# Side-chain changes in a minibinder against a Leptospira KTSC domain protein

The target is a KTSC domain protein from Leptospira.

Target sequence: MLIKTEFSAVDRTLERHFVTSPLIKAIGYDTETRTLEIEFHTDEILTYREISFDVYVTFMAAPSKAEFWQLYIK

Starting binder sequence: SNESEEEIVREIVEEAYKEFGGQIEKSTAKIIERVIARQIKQKGGFTVEEIREIVYKVFEVVVEFLKKKQQ

This is the structural model for those sequences.
């Protein structure tokens, strides 16, 4: 069966997921490129390469996203 | 197929949660389950053995991170 088309109509970039943080609005990760995207409430988006999947999951599970970012990613 | 992968991740996460015996809160294990299931669904093609390796490695890393944060 052929694709219904569209779709790349679906988001073809990293899917980012909203988080609860005074600084960070959303976080996304691409397993194939090992790329992490962080969207801030200022609408700035920073991209970090060579981030392992383990680090990404730990980031998502961290009690403070802002603290984790400052200590381990920035 | 999708349902099967999500069920496999859930079962393995539950298994790992028991094995790590109180080192991870249930809420944290649920976050791990959700994040891993999402990524496996997005890429697809993982075997049960690969999923197990991913889940246990993630649990190890998360536990070590939480220990270091407490010092």
């Amino acid at each position: 069966m052929l694709i219904k088309t569209e779709f790349s109509a679906v988001d073809r970039t990293l899917e980012r997921h909203f988080v609860t943080s005074p600084l960070i609005k959303a976080i996304g990760y691409d397993t194939e490129t090992r790329t992490l995207e962080i969207e801030f409430h200022t609408d700035e988006i920073l991209t970090y390469r060579e981030i392992s999947f383990d680090v990404y999951v730990t980031f998502m599970a961290a009690p403070s996203k802002a603290e984790f970012w400052q200590l381990y990613i920035k | 197929s999708n349902e099967s992968e999500e069920e496999i991740v859930r079962e393995i996460v539950e298994e790992a949660y028991k094995e790590f015996g109180g080192q991870i809160e249930k809420s944290t294990a649920k976050i791990i389950e959700r994040v891993i299931a999402r990524q496996i669904k997005q890429k697809g093609g993982f075997t049960v053995e690969e999923i197990r390796e991913i889940v246990y490695k993630v649990f190890e890393v998360v536990v070590e991170f939480l220990k270091k944060k407490q010092q």

All structures and binding effects here are computed rather than measured, and they may be mistaken.

## 1. V61L

With V61L, in its third helix, the binder is predicted to bind far more tightly. The starting design has no reliable placement on the target, whereas this one docks with L61 against target D54 and T58. Leucine reaches farther than valine and favors a helix more, and either property could help. This design becomes the parent for the next step.

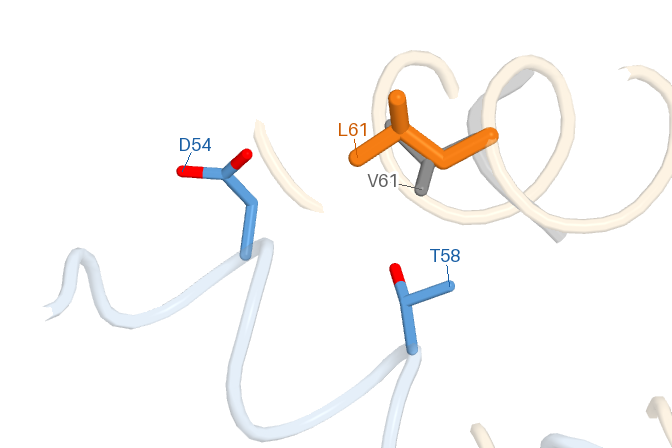
V61L beside target D54 and T58, with the old binder overlaid on the new pose, the old side chain gray, the new one orange and target residues blue. Here and below, any dashes link polar atoms that lie close in one sampled model; the text counts only contacts that most of the models share.

## 2. Q42R and V58A

Together, Q42R in helix 2 and V58A in helix 3 have a strongly negative predicted effect. Binder position 42 trades a glancing contact with target E15 for a hydrogen bond to the backbone of target Y29. A58 keeps target V57 but loses D54, and binder R38 loses its hydrogen bond to target Y56. A new hydrogen bond does not guarantee a net gain. The parent stays.

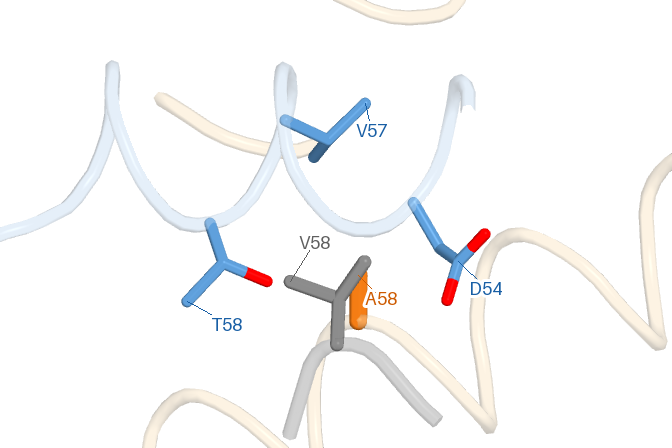
V58A with target D54, V57 and T58.

## 3. V35L and Q39W

The design carrying V35L and Q39W, both in helix 2, is predicted to bind much more weakly. In the parent, V35 rests on target Y56, V57 and M60, and Q39 on target F53 and Y56. With both enlarged, no dependable pose emerges. Crowding is a plausible cause, though either change could be responsible. Neither is kept.

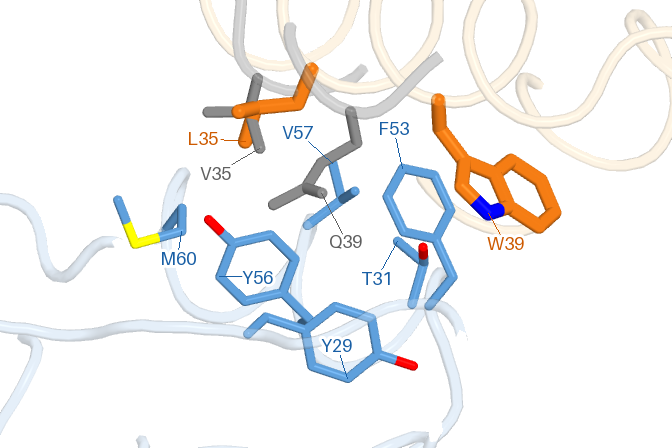
V35L and Q39W with target F53, Y56, V57 and M60.

## 4. I54T and K69M

I54T and K69M, at opposite ends of helix 3, give a positive predicted effect. The smaller, more polar T54 still lies against target F53, which binder I36 now reaches too. M69 replaces lysine's salt bridge to target E67 with simple packing. An exposed salt bridge may be worth little because water competes for both charges, but the credit cannot be divided between these changes. Both enter the parent.

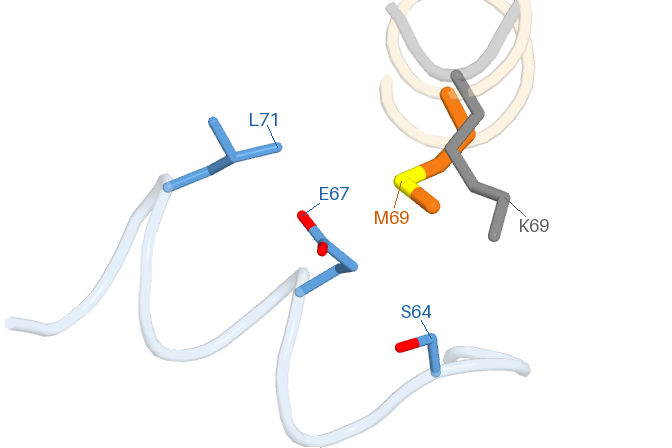
K69M with target S64, E67 and L71.

## 5. V35L and F65M

Combining V35L with F65M is predicted to weaken binding greatly. L35 loses target Y56. In helix 3, binder F65 spans target A62, P63, E67, F68, L71 and Y72; methionine adds T58 but gives up P63, E67 and L71. Binder I32, I36 and R38 also lose packing, suggesting a disturbed fit along helix 2. The pair is dropped.

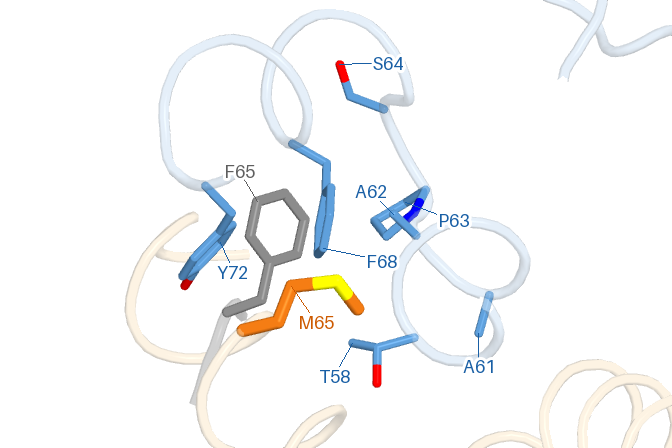
F65M with target T58, A62, P63, F68 and Y72.

## 6. R38N and V62P

The predicted effect of R38N in helix 2 with V62P in helix 3 is large and negative. Binder R38 lies against target H17 and hydrogen-bonds to both H17 and Y56, while the shorter asparagine holds no lasting contact. P62 loses valine's light touch on target T58 and A61, and proline, lacking a backbone NH, may distort the helix. The parent is retained.

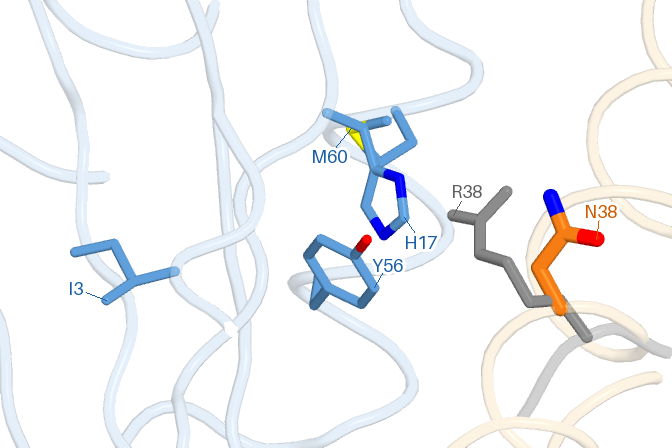
R38N with target H17, Y56 and M60.

## 7. R38A and F65E

With R38A and F65E, the binder is predicted to bind far more weakly. It no longer settles into a credible pose. Alanine cannot supply arginine's hydrogen bonds, and glutamate would bring a negative charge to a largely nonpolar patch beside target E67. Either could upset docking, and both are discarded.

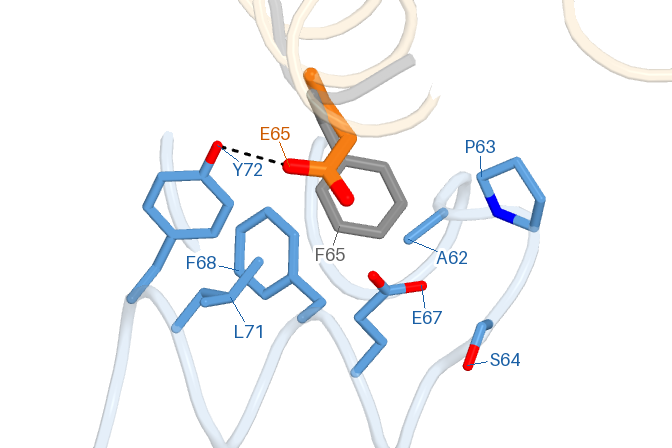
F65E with target P63, E67, F68, L71 and Y72.

## 8. T28F and R38Q

T28F and R38Q, both in helix 2, make predicted binding much weaker. F28 packs against target P63, where threonine only brushed target A61. Q38, however, finds no stable partner, and binder Q39 loses its hydrogen bond to target T31. Glutamine may lack the reach needed at 38, although F28 could also contribute. Neither change carries forward.

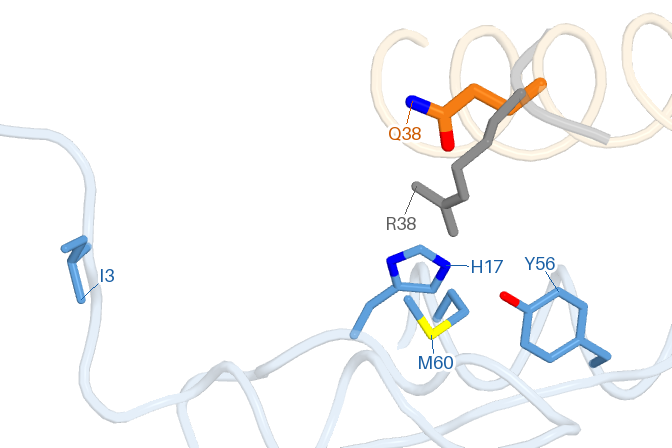
R38Q with target H17, Y56 and M60.

## 9. K68A

K68A, near the end of helix 3, leaves predicted binding about the same. The lysine only grazes target L71 and Y72, and alanine still grazes Y72. Binder Q39 and K43 lose contacts with target T31 and E32 at no evident cost. This edge position seems to contribute little, and the parent keeps K68.

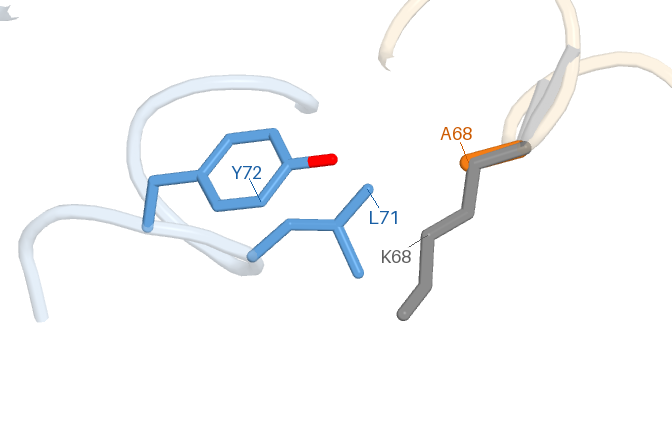
K68A with target L71 and Y72.

## 10. L61V and M69E

L61V plus M69E has a strongly negative predicted effect. The parent packs L61 on target D54 and T58, and M69 on target E67, but the variant has no reliable pose. Returning to valine undoes step 1 and may be explanation enough; E69 could also repel target E67. The parent stands.

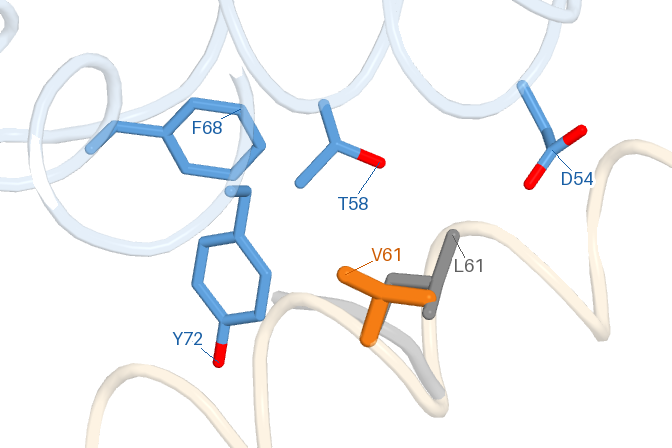
L61V with target D54, T58, F68 and Y72.

## 11. V35F

V35F alone is predicted to bind much more weakly. Phenylalanine touches the same target residues as valine, Y56, V57 and M60, but binder R38 loses its hydrogen bond to target Y56 and binder F65 loses target L71. The ring probably pushes the binder out of its close fit. A tight space would also agree with the two V35L designs. Valine stays.

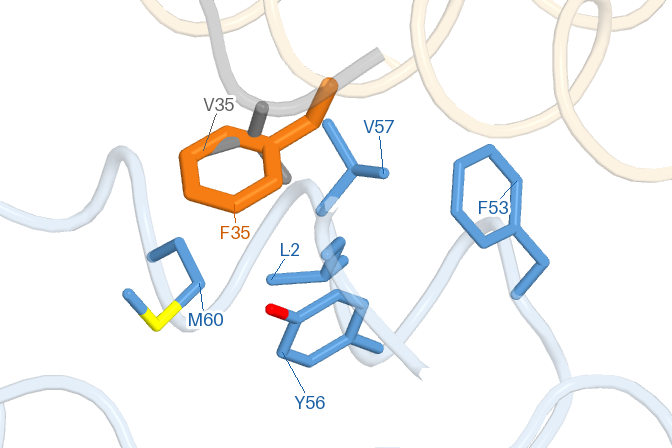
V35F with target Y56, V57 and M60.

## 12. L66H

The predicted effect of L66H, in helix 3, is neutral. Leucine's packing against target P63 disappears and histidine makes no lasting contact, while binder T54 picks up target D54. The contact from position 66 appears dispensable, but the change offers no advantage and is not kept.

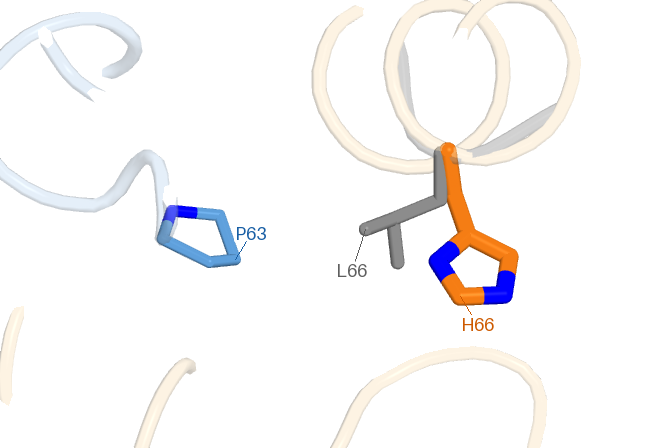
L66H with target P63.

## 13. K57R

K57R, also in helix 3, is predicted to bind about as tightly as the parent. Both side chains are long and positively charged, and both lie against target D54. Arginine's extra hydrogen-bond donors bring no apparent benefit, so lysine remains.

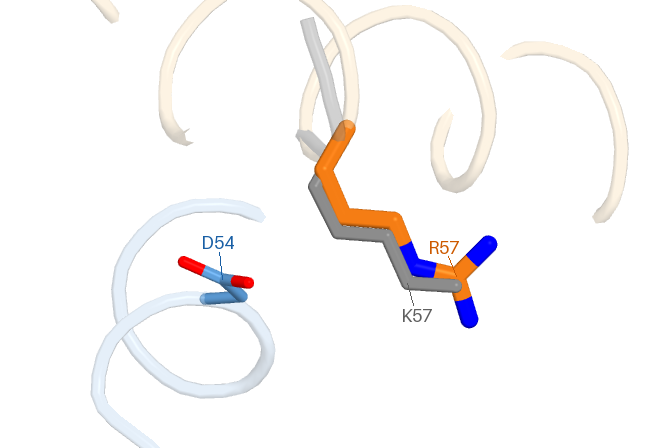
K57R with target D54.

## 14. R38K and L66R

For R38K with L66R, the predicted effect is sharply negative. K38 keeps a hydrogen bond to target H17 but loses the packing there and the bond to Y56. R66 only skims target P63, and binder K43 loses target E32. Since position 66 tolerated histidine, suspicion falls on 38, where charge alone may not replace arginine's broad guanidinium group. The parent is unchanged.

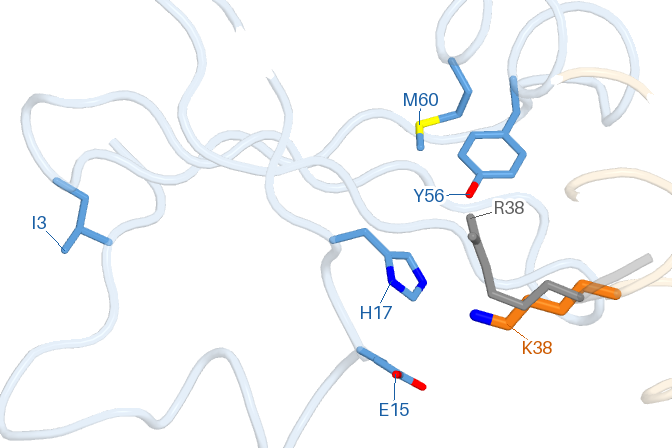
R38K with target H17 and Y56.

## 15. V58A

On its own, V58A makes little difference to predicted binding. A58 loses target D54, keeps V57 and forms a backbone hydrogen bond with target T58. Binder Q39 switches from target T31 to the Y29 backbone, and binder F46 and T54 gain packing. This tolerance points to Q42R as the likelier problem in step 2, although the parent differed then. V58 is retained.

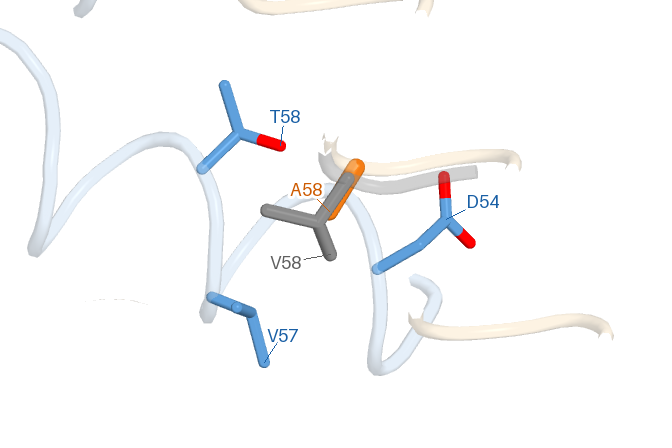
V58A with target D54, V57 and T58.

## 16. V62Y

With V62Y, the binder is predicted to bind more tightly. Valine hardly reaches target T58 and A61, whereas tyrosine packs against both and extends to P63. The ring seems to fill space left unused. Binder L61 gains target V55, T54 gains target D54, and Q39 moves from target T31 to the Y29 backbone, while M69 leaves target E67. This design becomes the parent.

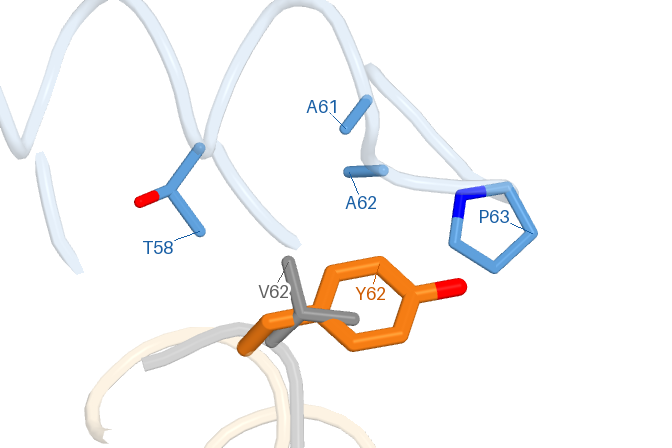
V62Y with target T58, A61, A62 and P63.

## 17. F65T

F65T has a negative predicted effect. Threonine keeps target F68 and Y72, even hydrogen-bonding to Y72, but loses A62, P63, E67 and L71. Binder M69 gains packing while I36, L61 and K68 lose some. Because this change stands alone, it suggests that a small polar group cannot replace the ring's broad coverage. F65 stays.

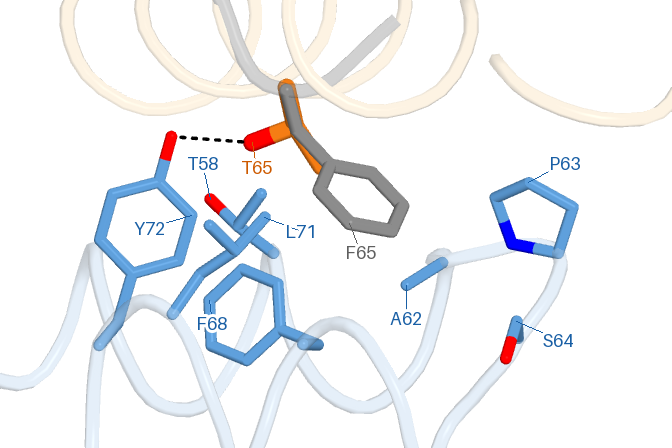
F65T with target A62, P63, F68, L71 and Y72.

## 18. I31G

Predicted binding is essentially unchanged by I31G in helix 2. Removing the side chain removes its contact with target A61, and binder M69 regains target E67. Glycine usually destabilizes helices, yet no cost shows here, and the contacts do not say why. The parent keeps I31.

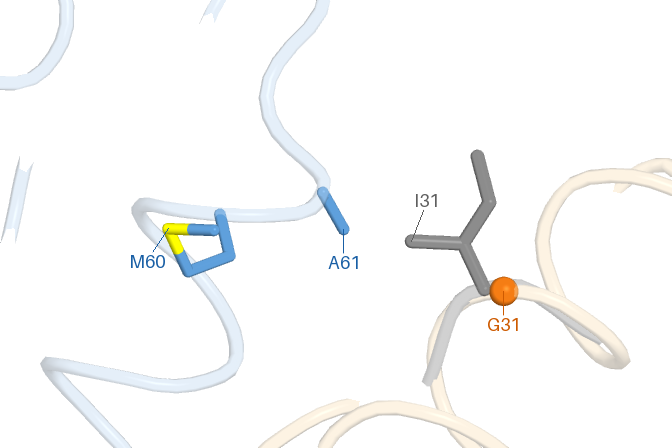
I31G with target M60 and A61.

## 19. F65I and L66E

The variant with F65I and L66E is predicted to bind more weakly. I65 holds only target F68 and Y72, and E66 loses target P63. Binder L61 and K68 also lose packing, though M69 gains some. The resemblance to F65T suggests that a nonpolar side chain is not enough without the ring's breadth, but E66 may share the blame. Neither is adopted.

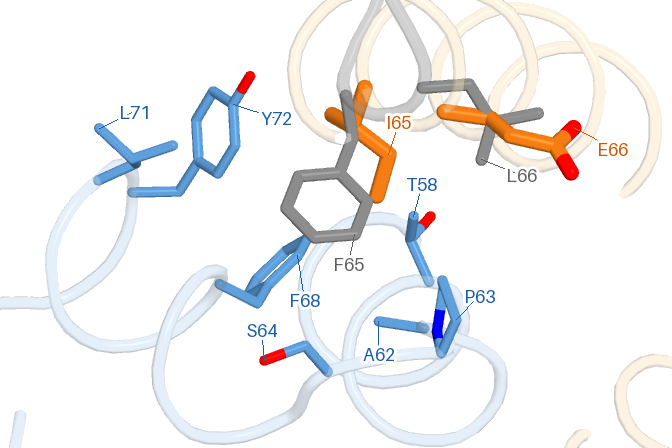
F65I and L66E with target P63, F68, L71 and Y72.

## The resulting design

The best design is the parent from step 16, carrying I54T, V61L, V62Y and K69M. It has a confidently modelled interface and is predicted to bind far more tightly than the start.

Final binder sequence: SNESEEEIVREIVEEAYKEFGGQIEKSTAKIIERVIARQIKQKGGFTVEEIRETVYKVFELYVEFLKKMQQ

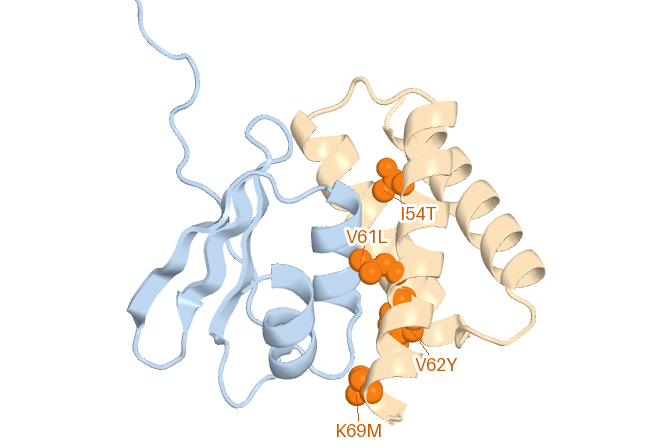
The whole final complex, with the target pale blue, the binder pale orange and the side chains that differ from the start as orange spheres.

## What this target wants

The predictions favor nonpolar side chains of well-matched size along binder helices 2 and 3. Leucine at 61 covers target V55, T58, F68 and Y72, tyrosine at 62 reaches target T58, A61 and P63, and phenylalanine at 65 spans the patch from target A62 to Y72. Position 35 favors a compact valine against target Y56, V57 and M60.

On the polar side, the predictions favor arginine at 38, bridging target H17 and Y56. Every design lacking it is predicted to bind much more weakly, although each has a second change. Glutamines at 39 and 42 hydrogen-bond to the target's Y29 backbone and E15. T54 and M69 are favored as a pair, while positions 31, 57, 58, 66 and 68 each tolerate the single change tried.

The predictions argue against extra bulk at 35, valine at 61 and losing the ring at 65. Less certainly, they disfavor replacing R38, or placing tryptophan at 39, arginine at 42, proline at 62 or glutamate near target E67.